The target is an 8-oxo-dGTP diphosphatase from Oscillospiraceae. The site spans the edge of a beta sheet, the neighboring C-terminal helix and the N-terminus.

Target sequence: MHRVFGTKENAEYYDREGVYLIPICGDKVGVVRTSRGYFLVGGGIESGESHTECIERECAEETGYKAYVKGRLCSAETYCLHDTIGYFHPIQTYYVGELLSKVSESAEKDHEFLWVTYDEIKGKMYFEMQDWALELVFEKICTK

Starting 74-residue minibinder: MKALADMTLEEVKEYALEVAREIYAEAYESGELESLEASVTELRRLADGSYFAWVRIKESPDESMIAPIRLRPN

The predicted pose of the binder on its target:
């Protein structure tokens, strides 16, 4: 499953590939609250990393937990205009999984990891793409 | 429909597969998925009597997706 958001202009876009985890615990999902809004755990892929390695690194940095990646759920991309980057093309692959034991302290004092219900987070993700990924899990998959 | 509490583990797995196939039916019919081949990779019974299933869907010969499926008591 893959979805395109936004509209591609005739311009030179900055492409950014990132990978994100949707950690599930019962009826709750793990999210990161920042001054800019809510994000899934994850980020940009660094040179030589696999997707799983990137998710594990980002999860440890952002939450202090070890990630347990179960597998790929979906992907999305958008074409947008970023206030400092300009023409911006984030490409995001979403994985589902769980968090295991805490392996360190979170390094990011301005970021807060939270377990929330879908009703608490619906429509509040910074990226529309991430709202769509959560909708897939909690409105389409978990409706039984 | 049979209540979840009355199902065997094999019946619960088959129910999870039916749910997964229903969710992805439109994507298969449109050609986005080449297959609805699915299997339960993990099944966990929760304290409230619900089940949590990780279902693998074979998207193409070389690609798979994972659906986290929650089945709630009736």
């Amino acid at each position: 499953m893959h979805r395109v958001f936004g509209t591609k202009e005739n311009a030179e876009y900055y492409d950014r590939e990132g990978v994100y985890l949707i950690p599930i615990c019962g009826d709750k999902v793990g999210v990161v609250r920042t001054s800019r809004g809510y994000f899934l755990v994850g980020g940009g892929i660094e040179s030589g990393e696999s997707h799983t390695e990137c998710i594990e690194r980002e999860c440890a940095e952002e939450t202090g937990y070890k990630a347990y990646v179960k597998g790929r759920l979906c992907s999305a991309e958008t074409y947008c205009l970023h206030d400092t980057i300009g023409y911006f093309h984030p490409i995001q692959t979403y994985y589902v999984g769980e968090l295991l034991s805490k392996v360190s302290e979170s390094a990011e004092k301005d970021h807060e990891f939270l377990w929330v219900t879908y009703d608490e987070i619906k429509g509040k993700m910074y990226f529309e793409m991430q709202d769509w990924a959560l909708e897939l899990v909690f409105e389409k998959i978990c409706t039984k | 429909m049979k209540a979840l509490a009355d199902m065997t583990l094999e019946e619960v797995k088959e129910y999870a597969l039916e749910v997964a196939r229903e969710i992805y039916a439109e994507a298969y019919e449109s050609g986005e998925l080449e297959s609805l081949e699915a299997s339960v990779t993990e099944l966990r019974r929760l304290a409230d009597g619900s089940y949590f299933a990780w279902v693998r869907i074979k998207e193409s010969p070389d690609e798979s997706m994972i659906a986290p499926i929650r089945l709630r008591p009736n």

Structures and binding effects here all came from computational prediction, not laboratory measurement.

Initially, the binder's third strand paired with the target's sheet through a backbone hydrogen bond from Ile66 to target Arg72. Binder Pro68 sat against the target's Ile24, Val96, Val137 and Ile141, while salt bridges reached the target's Asp27, Lys70, Arg72 and Glu98. Each candidate was built on the best design so far, the reference, and compared with it.

E42S and E63W left the binder predicted to be weaker. On the first strand, Ser42 gave up a salt bridge and hardly reached target Lys70. On the third, Trp63 lay against target Arg72 instead of pairing with its charge. Either loss could have mattered, and the start remained the reference.

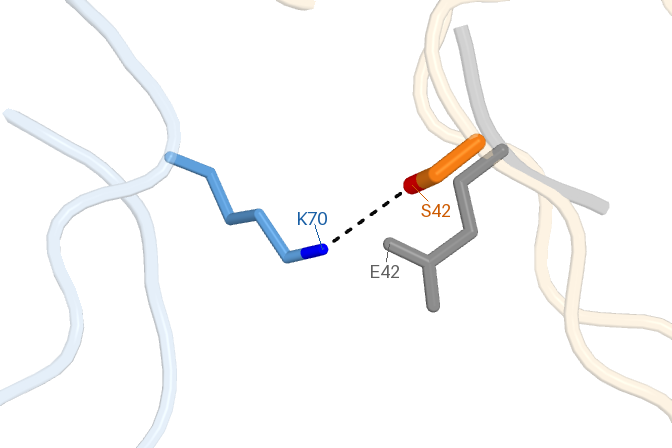
E42S beside target Lys70, with the old side chain gray, the new one orange and target residues blue. The close-ups each come from a single predicted structure, whose polar contacts are dashed; only those that persist from model to model count as bonds in the text.

R44Y with P68M was predicted to be far weaker than the reference, and gave no reliable complex. First-strand Arg44 had formed a salt bridge with target Glu98, which tyrosine cannot do. Pro68 had occupied the hydrophobic patch, where a longer methionine may have fitted poorly.

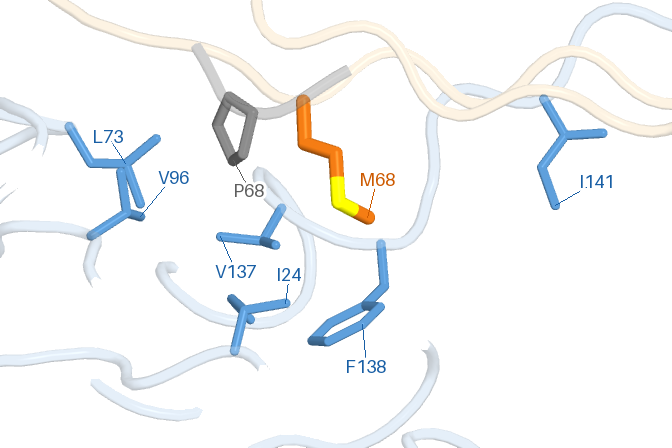
P68M with target Ile24, Val96, Val137 and Ile141.

With M65I and I66R in place, the binder was expected to bind worse, and its placement was uncertain. These third-strand residues had rested on the target, Met65 on Met1 and Ile66 on Lys70, Gly71 and Val96. Arginine would plausibly be unwelcome between a valine and a lysine, though its effect was not isolated.

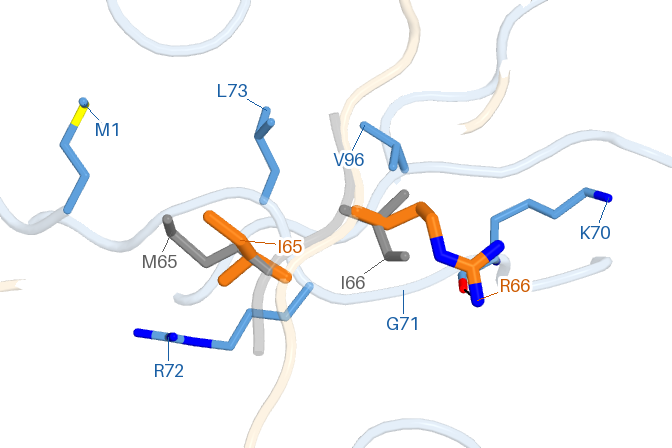
I66R and M65I with target Met1, Lys70, Gly71, Arg72 and Val96.

A67E and R72Q made for a far weaker predicted binder, with no dependable pose. Third-strand Ala67 had only grazed target Ile141, and glutamate put a charge near that nonpolar side chain. Glutamine, meanwhile, could not keep the salt bridge from the binder's loop residue Arg72 to target Asp27.

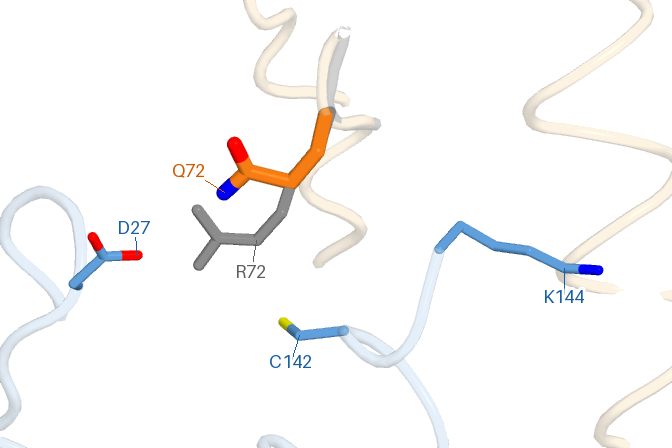
R72Q, laid onto the earlier design's pose, with target Asp27, Cys142 and Lys144.

Against the reference, Y24L with R70Y came out about equivalent in the model. In the binder's helix, Leu24 kept only a trace of tyrosine's contact with target Met1. On the third strand, Tyr70 traded arginine's hydrogen bond to target Gly26 and salt bridge to Asp27 for packing on both and on Cys142. That charge therefore looked dispensable, but the changes were not kept.

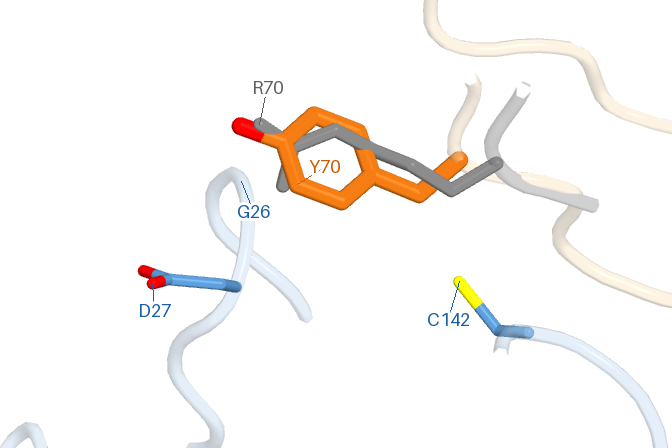
R70Y with target Gly26, Asp27 and Cys142.

Once E42L and S64P were in, the binder was expected to bind far worse and could not be placed reliably. Leucine removed the salt bridge to target Lys70. Third-strand Ser64 had hydrogen-bonded through its backbone to target Arg72, and proline, with its restricted backbone and no amide hydrogen, may have distorted that stretch.

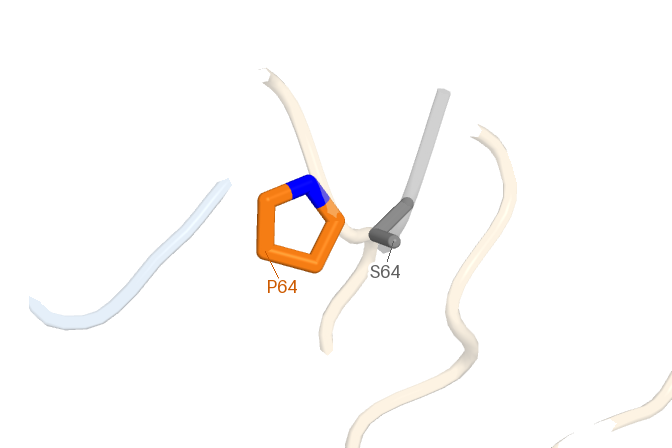
S64P, with no target residue near enough to be drawn.

W54F and R70L left the binder predicted to be stronger, and both were carried forward. Second-strand Trp54 had covered the target's Lys70, Val96, Gly97 and Glu98, whereas the smaller Phe54 rested on Ile24 and Lys70. Leu70 lost arginine's polar bonds and just brushed the target's C-terminal helix. The binder shifted, bringing its Leu46 onto target Gly26 and Asp27 and its Phe52 onto Val137. The gain may have come from this reseating.

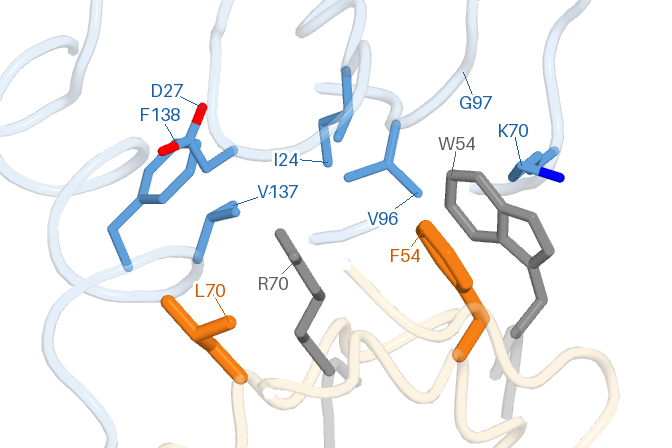
W54F and R70L with target Ile24, Asp27, Lys70, Val96 and Val137.

Next to the new reference, E18D with P68S was computed to be far weaker. Helix position 18 had no lasting target contact with either side chain. Ser68 still touched target Val137 but lost proline's contact with Val96. A polar hydroxyl in this hydrophobic patch was the likelier culprit, although an effect on the binder's helix remained possible.

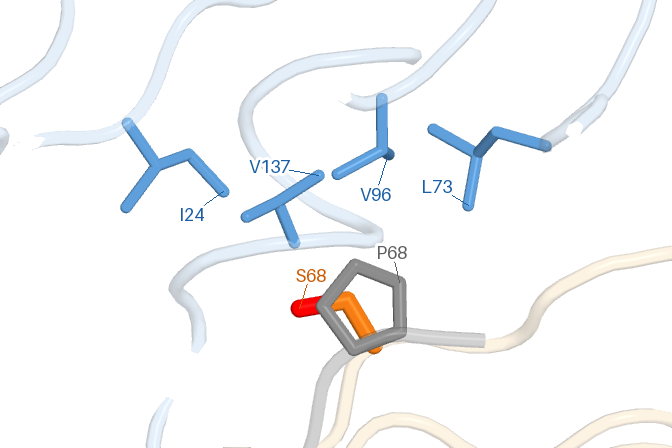
P68S with target Ile24, Leu73, Val96 and Val137.

With E32G and E42F, predicted binding was far worse and no trustworthy pose emerged. Loop residue Glu32 had lain on target Met1 and hydrogen-bonded to the backbone of His2, and glycine offered no side chain. Phe42 put a bulky ring where a carboxylate had paired with target Lys70.

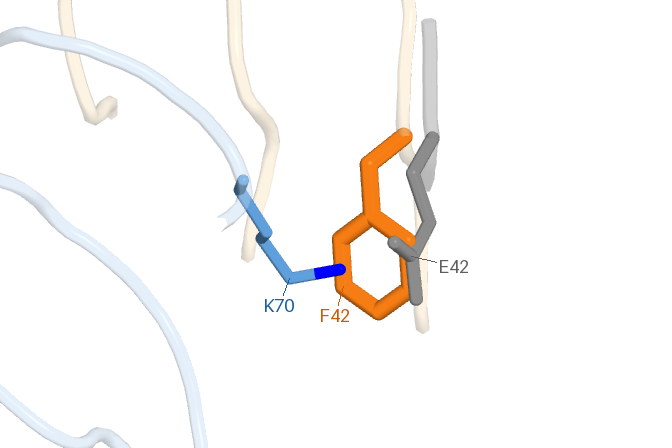
E42F, laid onto the earlier design's pose, with target Lys70.

I23N and R44K gave a stronger predicted binder, which became the reference. Helix residue Ile23 had leaned on target Lys140, while Asn23 lightly touched the stretch from Glu139 to Cys142. Lys44 behaved like arginine, bridging to target Glu98 while sitting near the like-charged Lys70. These contacts did not explain the gain.

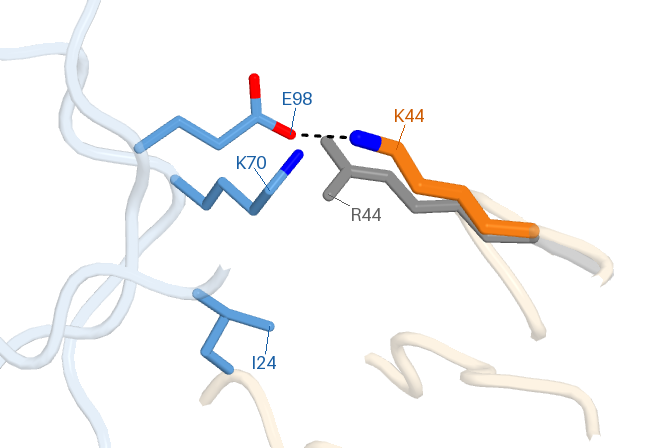
R44K with target Ile24, Lys70 and Glu98.

F54H with L70F fell far below the reference in predicted binding and produced no convincing complex. Histidine made the ring against target Ile24 and Lys70 more polar, while phenylalanine added bulk near Val137 and Phe138. Tyrosine had been tolerated at binder position 70, which cast some suspicion on His54, but that was before the pose shifted.

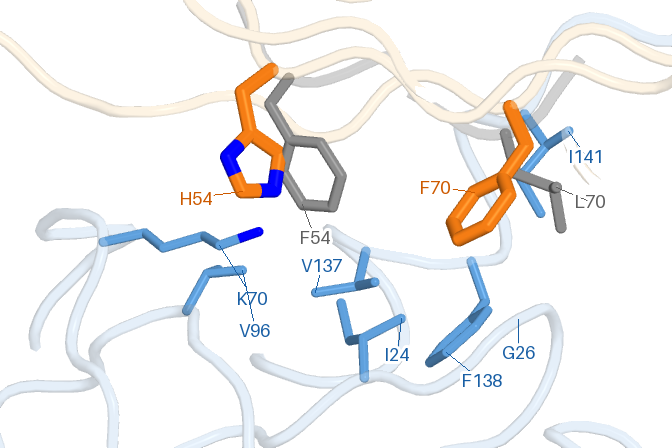
L70F and F54H with target Ile24, Lys70, Val96, Val137 and Phe138.

With E42S and F52I in place, the binder was expected to bind better, and both were kept. Glu42 had paired with target Lys70 but also sat near the negative Glu98. Ser42 hydrogen-bonded to and packed against the lysine without that repulsion. Second-strand Ile52 made only light contacts where phenylalanine had pressed on target Ile24, Val137 and Phe138.

The binder shifted again, with its Val19 reaching target Thr143, Asn23 bonding to the backbone of Cys142, and Leu33 meeting Met1. E42S had also appeared in a weaker candidate, so its value may have depended on its partner or the pose.

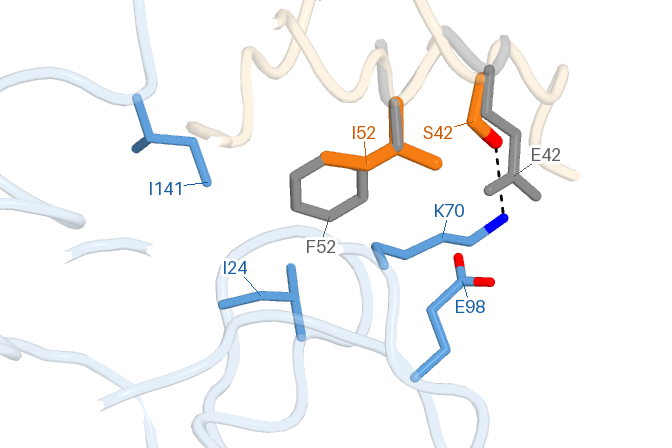
F52I and E42S, with the old binder laid onto the new pose, near target Ile24, Lys70, Glu98 and Ile141.

V19R and E63T left the binder far weaker by prediction. Helix residue Val19 had sat on target Thr143, but arginine only skimmed the tail, near the like-charged Lys144. Thr63 lost the salt bridge to target Arg72. Hydrogen bonds from binder Asn23 and Leu70 to the backbone of target Cys142 and Ile141 also disappeared, suggesting a looser hold on the tail.

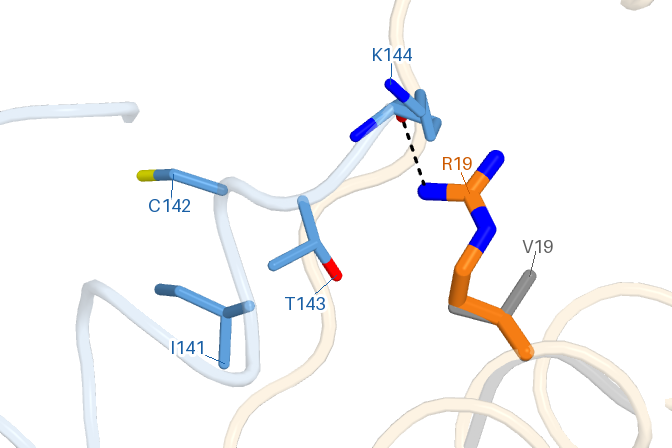
V19R with target Ile141, Cys142, Thr143 and Lys144.

Compared with the reference, E22D with I52Y was modelled as far weaker. In the helix, the shorter Asp22 lost a faint contact with target Lys144. Tyr52 packed on target Ile24, yet binder Asn23 lost its bond to Cys142 and Ser42 its packing on Lys70. Restoring a large ring may have disturbed the seating that isoleucine allowed.

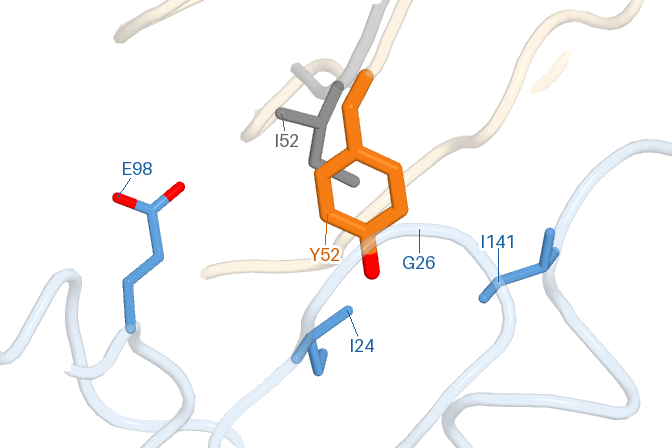
I52Y with target Ile24, Gly26, Glu98 and Ile141.

With M65L and A67V, the binder was expected to bind about the same, so the reference stood. Leu65 covered target Met1 and Leu73 as methionine had, and Val67, like alanine, scarcely reached Leu73. Binder Pro68 slipped off target Val96, but these conservative nonpolar swaps seemed tolerated.

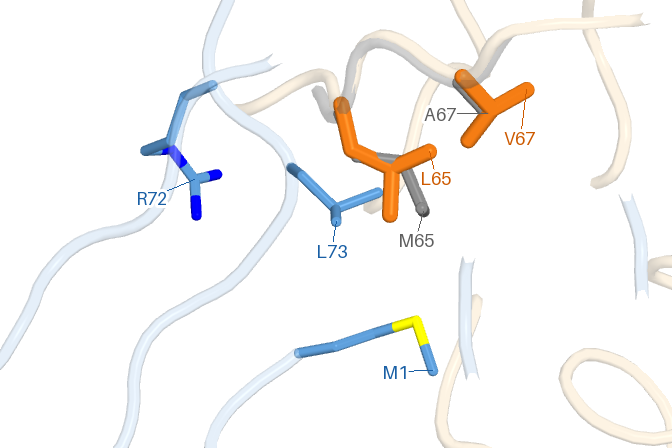
M65L and A67V with target Met1, Arg72 and Leu73.

N23F and A67T resulted in a weaker predicted binder. Asn23 had hydrogen-bonded to the backbone of target Lys140 and Cys142. Phenylalanine packed on Glu139 and Lys140 but lacked the amide for those bonds, and binder Val19 left target Thr143. Thr67 remained marginal, so position 23 seemed the likelier cause.

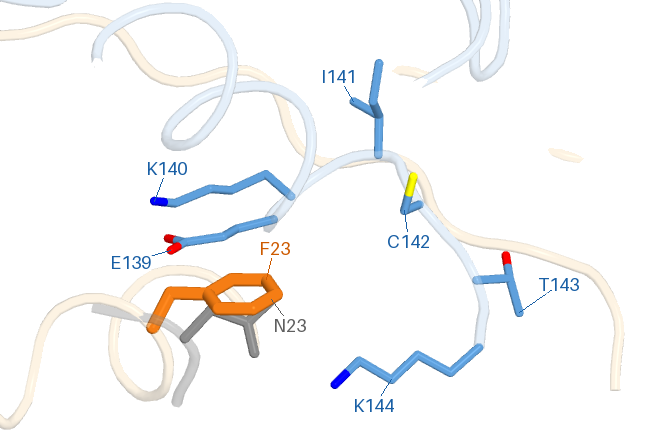
N23F with target Glu139, Lys140, Ile141 and Cys142.

V19Q with N23D was predicted to be far weaker than the reference. Gln19 lost valine's packing on target Thr143. Asp23 kept a backbone hydrogen bond with target Lys140 but lost the bond to Cys142, perhaps because its carboxylate cannot donate one as asparagine's amide can. A new salt bridge from binder Glu22 to target Lys144 did not compensate.

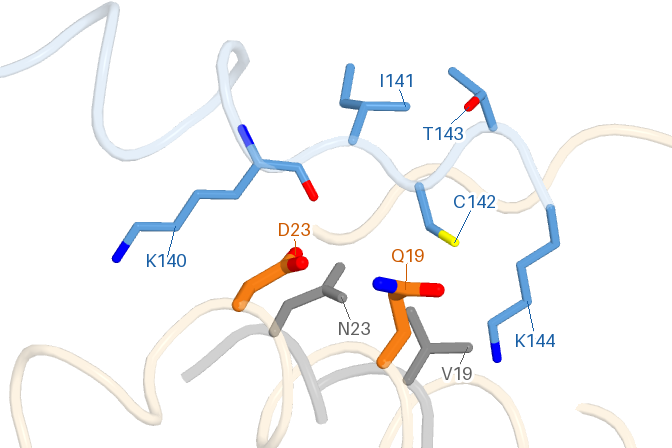
N23D and V19Q with target Lys140, Cys142, Thr143 and Lys144.

The best design carried I23N, E42S, R44K, F52I, W54F and R70L. It was predicted to bind far better than the start, with a confidently modelled interface.

Final sequence: MKALADMTLEEVKEYALEVARENYAEAYESGELESLEASVTSLKRLADGSYIAFVRIKESPDESMIAPILLRPN

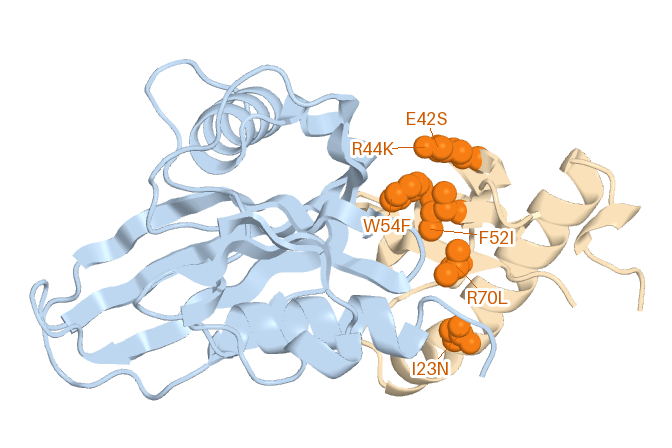
The final complex, with the target pale blue, the binder pale orange and side chains that differ from the start as orange spheres.

Because changes came in pairs, the preferences at single positions are inferences. The predictions favor an intact third strand in the binder, with Ser64 and Ile66 bonding through their backbones to target Arg72, and Leu70 to the backbone of Ile141. They favor nonpolar side chains along it: methionine or leucine at 65, isoleucine at 66, alanine or valine at 67, and proline at 68 against the target's Ile24, Val96, Val137 and Ile141. Nearby, they favor the smaller Phe54, Ile52 and Ser42 over the starting residues.

Around that core, the favored binder has Val19 and the Asn23 amide holding the target's tail, and Glu32 and Leu33 on its Met1. Binder Glu59 and Glu63 pair with target Arg72, and binder Arg72 with target Asp27. The predictions argue against proline at 64, added charge at 66 or 67, polar groups at 54 or 68, bulky hydrophobes at 42, tyrosine at 52, long polar side chains at 19, and giving up the amide at 23 or the acid at 63.